Researcher: The target is a toxin from unclassified Elusimicrobiota, possibly a single domain of it: MEHFEFDLKKSHLNEERHGVDLEWAQGFWDVTHVIIPAKNVTGESRFLILAKINGKCHAAVFTRRGEAIRLISCHRADRRLERIYESKVHS

The starting design is a 77-residue minibinder: NELINRFIRALRRFLRAYERYQRAQREYLRRGRRGRPGFRAASREFDDAYYALMDVAEGDEELLEIADYFAQEYYYQ

Predicted structure:
């Protein structure tokens, strides 16, 4: 089982902003998903996880802290990210 | 030339939307419920500006790299 962490205030803001919280984003690891690197933004290695939930592609930003996955944000994927997901899933 | 002008306009819209989103977020955190509608409205515009920027950049590798840099710096927060 993956070990998750996130900032409670960031999770609340993500829900107000995008309609989903960071607890919901943990479900990405339970379905078919694609992980790609994101650029470092503060010296911290970041990643995107792409998953299709209820027929819609979403992206969550995370970093690794030891064995834990720290979720940073989650939003509906743009068309570029959706194409990456579809390409990788069907290759 | 036309594509670059569209990109610059989309990028300016994106950066302006980010500033408004930041202000609205501060107001929401300070005022609670009374700041919620403003935060949601600014967040919607920031999302719209993000998608517009990525759409304009699509199909041009150099513009997409620039757009991705700004997404990493400002949107993936």
């Amino acid at each position: 089982m993956e070990h998750f962490e996130f900032d409670l205030k960031k999770s609340h803001l993500n829900e107000e902003r995008h309609g989903v919280d960071l607890e919901w984003a943990q479900g990405f690891w339970d379905v078919t998903h694609v992980i790609i690197p994101a650029k470092n933004v503060t010296g911290e290695s970041r990643f995107l996880i792409l998953a299709k939930i209820n027929g819609k592609c979403h992206a969550a930003v995370f970093t690794r802290r030891g064995e834990a996955i720290r979720l940073i944000s989650c939003h509906r994927a743009d068309r570029r990210l959706e194409r990456i997901y579809e390409s990788k899933v069907h290759s | 030339n036309e594509l670059i002008n569209r990109f610059i306009r989309a990028l300016r819209r994106f950066l302006r939307a980010y500033e408004r989103y930041q202000r609205a977020q501060r107001e929401y955190l300070r005022r609670g419920r009374r700041g919620r509608p403003g935060f949601r409205a600014a967040s919607r515009e920031f999302d719209d500006a993000y998608y517009a920027l990525m759409d304009v950049a699509e199909g041009d590798e150099e513009l997409l790299e620039i757009a991705d840099y700004f997404a990493q710096e400002y949107y993936y927060q």

Where do they meet?

Modeller: The binder's first two helices cover a target helix bearing L13, E16 and R17. Its second and third helices reach the target's D78 and the positively charged R79, R80 and R83, while its tail end lies against target strands around L48 and H75. All structures and binding effects here are computed, and only experiments could confirm them.

Researcher: What does Q77Y do at the binder's C-terminus?

Modeller: It is predicted to be tolerated. The backbone hydrogen bond to target K10 gives way to a tyrosine that hydrogen-bonds to target R46 and packs against R46, V61 and I72. Elsewhere, binder D47 loses its salt bridge to target R17. The new contacts bring no net gain, so the starting design remains the parent, the best so far and the base for the next mutant.

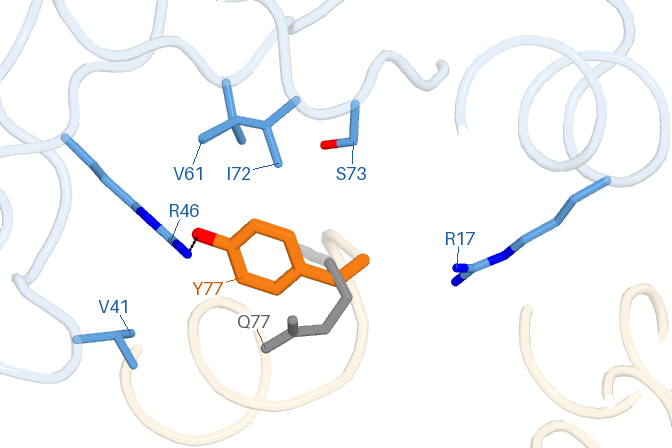
Q77Y near target R17, R46, V61 and I72, with the old side chain gray, the new one orange and target residues blue. Each close-up shows one of several predicted models, with close polar atoms joined by dashes; some don't hold up in repeat predictions, and the text doesn't count them.

Researcher: And an acid there, Q77D?

Modeller: Predicted affinity is about the same, and Q77 stays. Aspartate keeps the bond to target K10, which uses the binder's backbone, while D47 again loses its bridge. This terminal position seems to accept very different side chains.

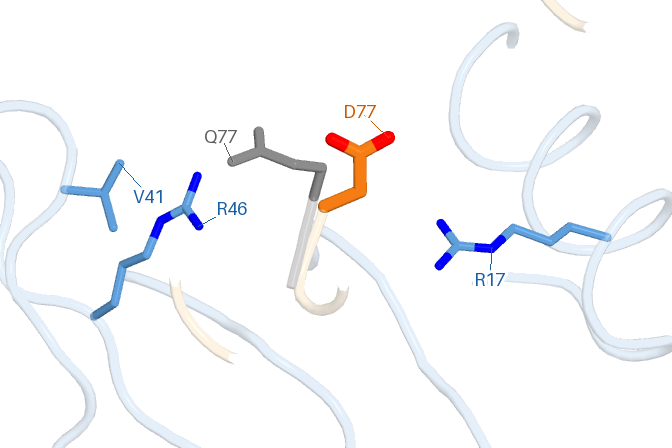
Q77D with target R17, V41 and R46.

Researcher: What about D55Q in the second helix?

Modeller: This replacement is predicted to be tolerated, without improving on the parent. Aspartate forms a salt bridge with target R79, whereas glutamine finds no lasting partner. That charge pair apparently contributes little, perhaps because water competes for it.

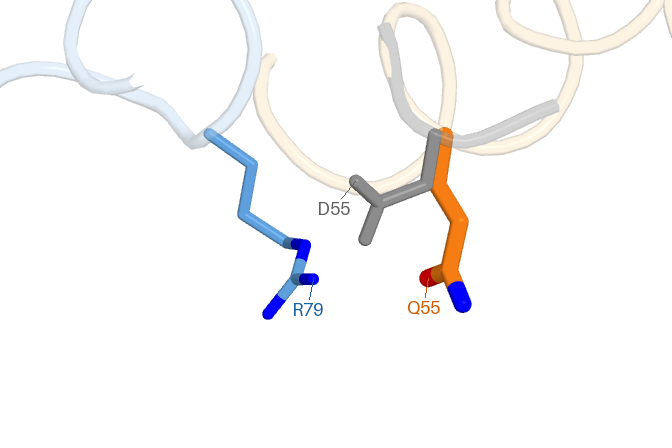
D55Q beside target R79.

Researcher: How does F46M, in the same helix, compare?

Modeller: Predicted affinity hardly moves, so the parent stands. Phenylalanine packs against target R17. Methionine only grazes it, and the D47 bridge is lost, but a long hydrophobic side chain may fill enough of the ring's space.

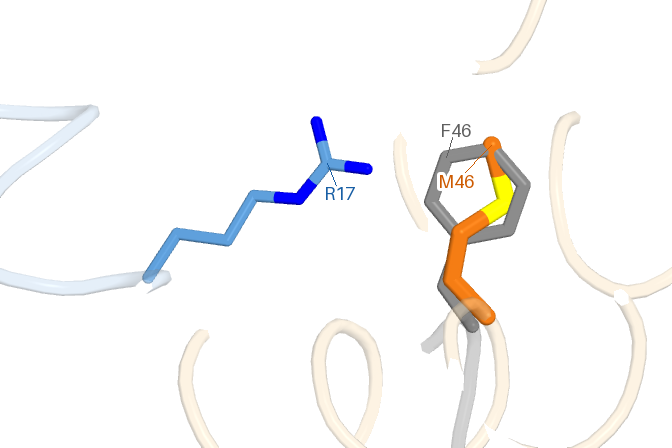
F46M beside target R17.

Researcher: What happens with D68Q in the third helix?

Modeller: It is predicted to be neutral and is not adopted. The salt bridge to target R80 dwindles to a glancing contact. Like the D55 pair, this one looks individually dispensable.

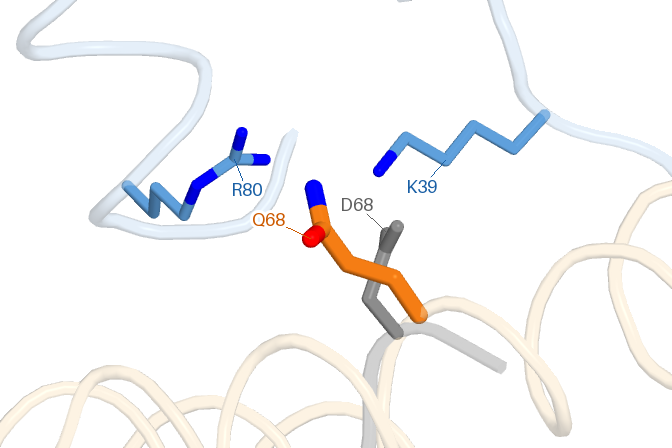
D68Q with target K39 and R80.

Researcher: And R36W, early in the second helix?

Modeller: Predicted affinity decreases, so R36 stays. Arginine both packs against target E16 and pairs with its charge. Tryptophan cannot form that salt bridge, a plausible cause, but the mutant has no reliably modelled binding arrangement, so its contacts are uncertain.

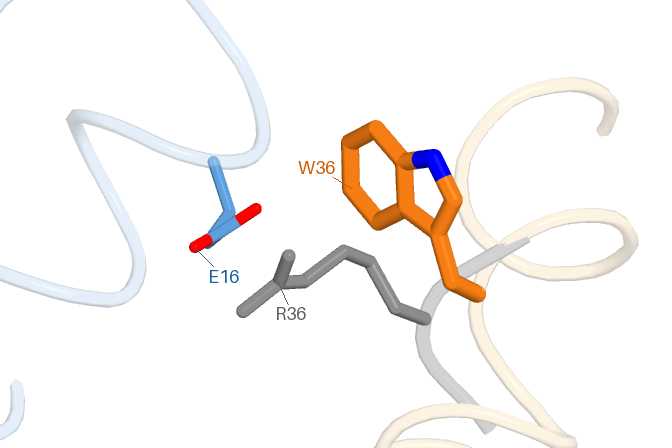
R36W beside target E16.

Researcher: What does Q72F do in the third helix?

Modeller: The mutant is predicted to bind about as well as the parent, which is retained. Glutamine packs against target A38 and K39 and hydrogen-bonds to the K39 backbone. Phenylalanine keeps A38 and reaches target L48, apparently an even trade of polar for hydrophobic contact.

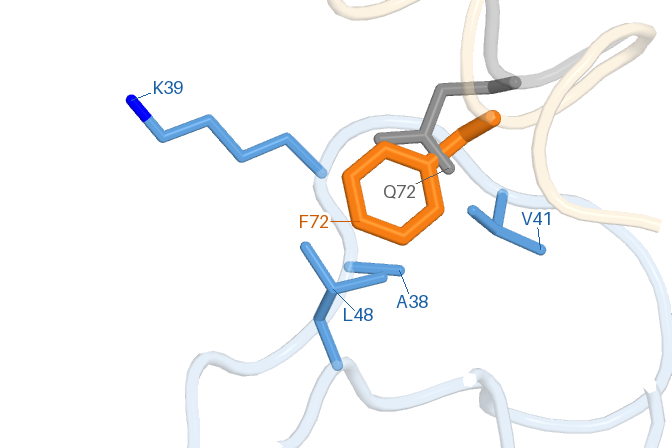
Q72F among target A38, K39, V41 and L48.

Researcher: What about Y50H in the second helix?

Modeller: Predicted affinity increases, and this mutant becomes the parent. Histidine, like tyrosine, packs against target D78 and hydrogen-bonds to it. Elsewhere, binder Y69 gains packing against target K39, while the D47 bridge and Q77's bond to target K10 disappear. The smaller polar ring may fit better, but the contacts do not clearly explain the gain.

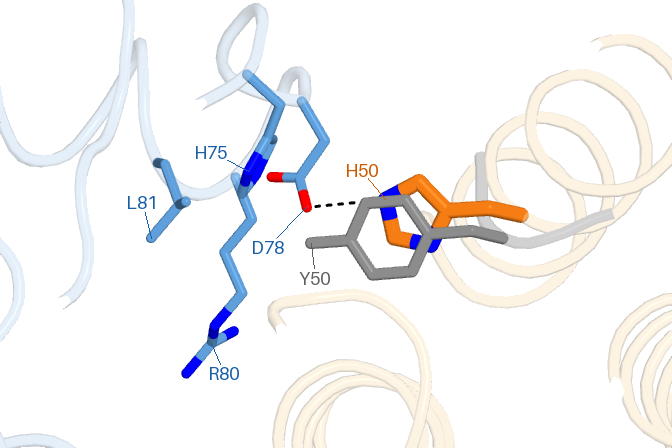
Y50H among target H75, D78, R80 and L81.

Researcher: With H50 in place, what does Y28F do in the first helix?

Modeller: It is predicted to be damaging, and tyrosine is kept. Both rings pack against target L13 and E16, but phenylalanine lacks the hydroxyl that hydrogen-bonds to target H12. With the packing preserved, that missing group is the likely cause.

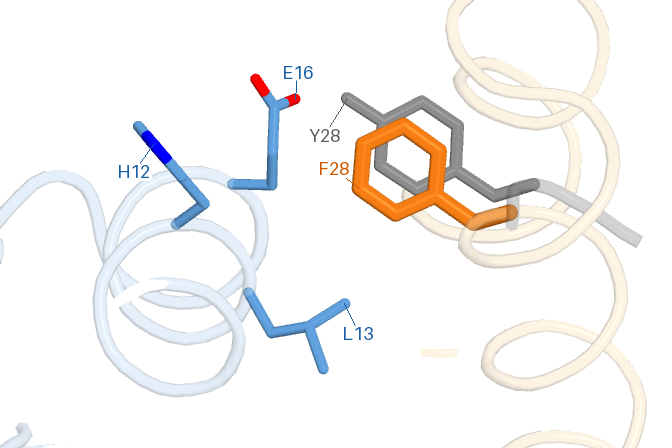
Y28F with target H12, L13 and E16.

Researcher: And Y75Q, near the end of the third helix?

Modeller: Predicted affinity is essentially unchanged, as is the choice of parent. Tyrosine packs against target H75 and bonds through its backbone to target R17. Glutamine gives up the packing but still hydrogen-bonds to R17. The D47 bridge and Q77 bond return, while binder Y76 loses a backbone bond to target S73, so the changes may cancel.

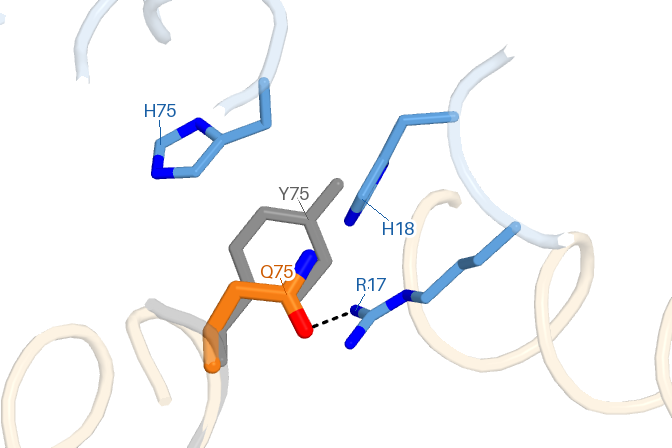
Y75Q with target R17, H18 and H75.

Researcher: What about I4V, near the N-terminus?

Modeller: It is predicted to be tolerated, with no benefit to carry forward. Neither side chain makes sustained contact with the target, and removing one carbon presumably leaves the first helix intact.

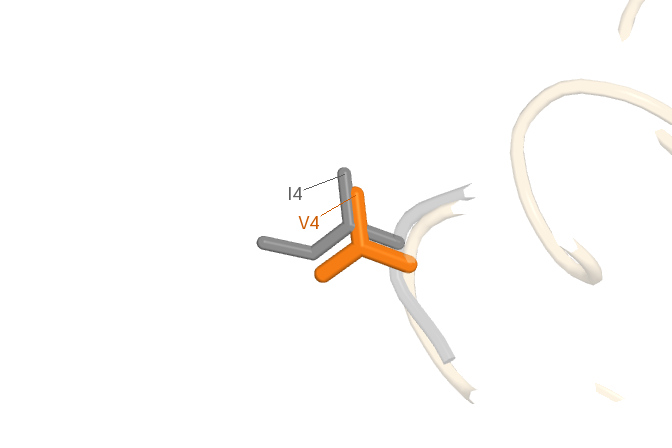
I4V, with no target residue close enough to be drawn.

Researcher: How does E58R fare at the end of the second helix?

Modeller: Predicted affinity decreases sharply, and the mutant is dropped. Glutamate forms a salt bridge with target R83, whereas arginine brings a positive charge close to target R79. Although the D47 bridge returns, binder Y51 loses its packing on target D78, and Y75 its backbone bond to target R17. Repulsion from the arginine cluster probably unsettles the interface.

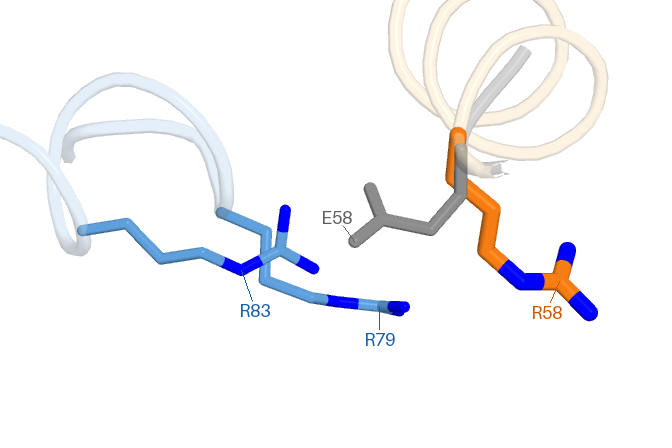
E58R facing target R79 and R83.

Researcher: And R40Y in that helix?

Modeller: This is predicted to be very damaging, so R40 stays. Both residues only brush target E16 in this comparison, and around target R17 the D47 bridge returns while the Y75 backbone bond goes. Those contacts hardly explain so large a loss. R40 does pair with E16 in the starting design, so positive charge nearby may matter.

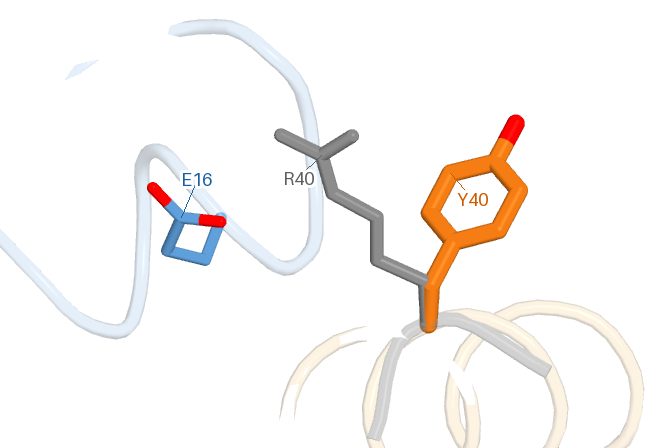
R40Y beside target E16.

Researcher: What does F46P do?

Modeller: Predicted affinity decreases steeply, and the parent is kept. Phenylalanine packs against target R17, but the proline mutant cannot be placed on the target with confidence. Proline removes the bulky side chain and lacks the backbone NH that a helix needs, so it may also distort the second helix.

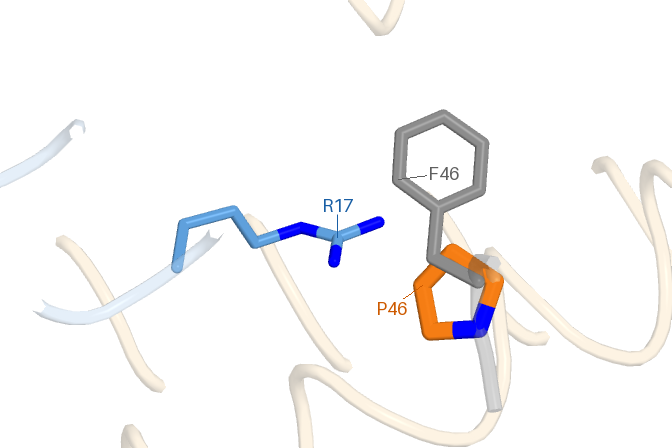
F46P near target R17.

Researcher: What about its neighbour, with D47N?

Modeller: The replacement is predicted to be highly advantageous and gives a new parent. Aspartate makes only marginal contact with target R17 and H18, while asparagine hydrogen-bonds to the R17 backbone. Its amide can donate a hydrogen bond to a backbone carbonyl, which a charged aspartate cannot. That probably serves better than a salt bridge that comes and goes between mutants.

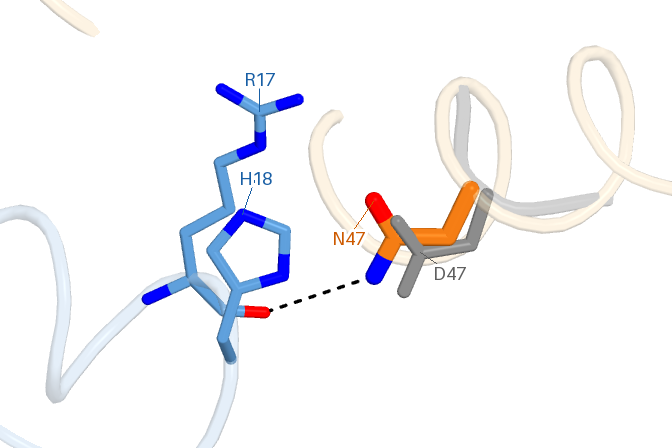
D47N with target R17 and H18.

Researcher: With N47 and H50 together, what does E58I do?

Modeller: Predicted affinity increases, so I58 joins the parent. The salt bridge to target R83 is exchanged for packing against target R79, R80 and R83, though binder Y75 and Y76 lose their backbone bonds to target R17 and S73. Arginines have hydrocarbon stems, and isoleucine seems to exploit them without the repulsion that a positive residue meets here.

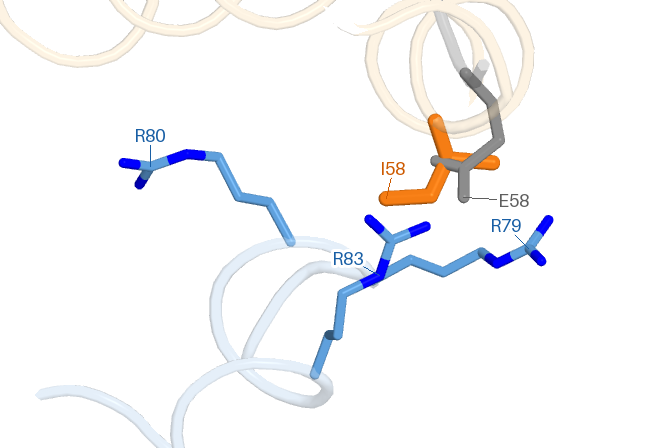
E58I among target R79, R80 and R83.

Researcher: And I58A?

Modeller: It is predicted to be damaging, so isoleucine stays. Alanine scarcely reaches target R79 and R83 and loses contact with R80. This suggests that isoleucine's benefit depends on its bulk, beyond simply removing the acid.

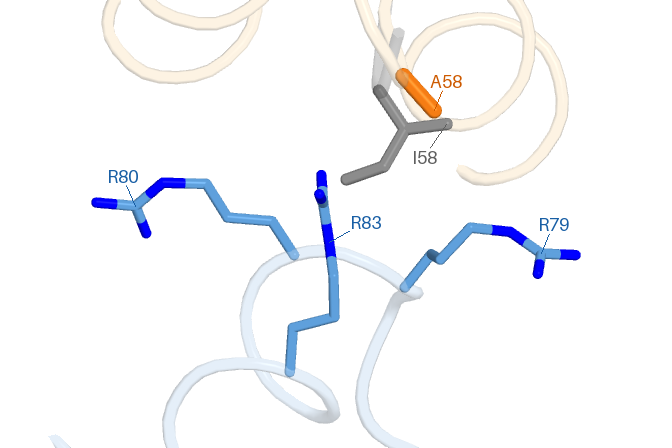
I58A among target R79, R80 and R83.

Researcher: What happens with F46A?

Modeller: Predicted affinity decreases greatly, and F46 is retained. Alanine has no persistent target contact where the ring packs against target R17. Binder N47 loses a hydrogen bond to R17, E73 its salt bridge to target K39, and Y76 its packing on target H75. New contacts from binder Y74 to R17 and from Y75 to target S73 do not compensate. Since alanine suits helices and methionine is tolerated in an earlier parent, the likely need is hydrophobic bulk.

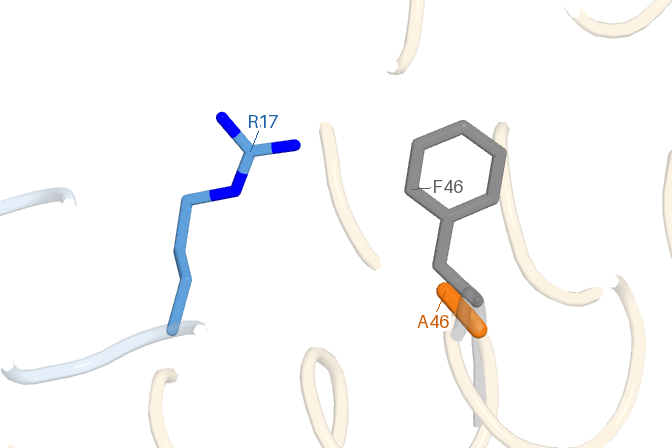
F46A near target R17.

Researcher: Which design is best overall?

Modeller: The one carrying D47N, Y50H and E58I, with a confidently modelled interface and far higher predicted affinity than the start: NELINRFIRALRRFLRAYERYQRAQREYLRRGRRGRPGFRAASREFNDAHYALMDVAIGDEELLEIADYFAQEYYYQ

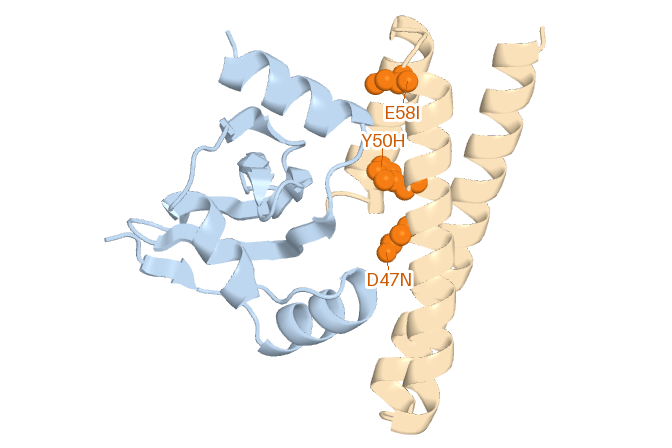
The whole final complex, with the target pale blue, the binder pale orange and the side chains that differ from the start as orange spheres.

Researcher: What does this target want from a binder?

Modeller: Around target R17, the predictions favor a large hydrophobic residue at binder position 46 and asparagine at 47, which in the final design bonds to the arginine's backbone and side chain. Along target L13 and E16 they favor tyrosine at 28, although its H12 bond is absent from the final model, and arginines at 36 and 40. At the other patch they favor histidine at 50 against target D78, and isoleucine at 58 against R79, R80 and R83.

Binder positions 55, 68, 72, 75 and 77 accept the single replacements examined, as does position 4 away from the interface. The predictions argue against positive charge or a tiny side chain at 58, alanine or proline at 46, losing the hydroxyl at 28, and trading the arginines near target E16 for aromatic rings.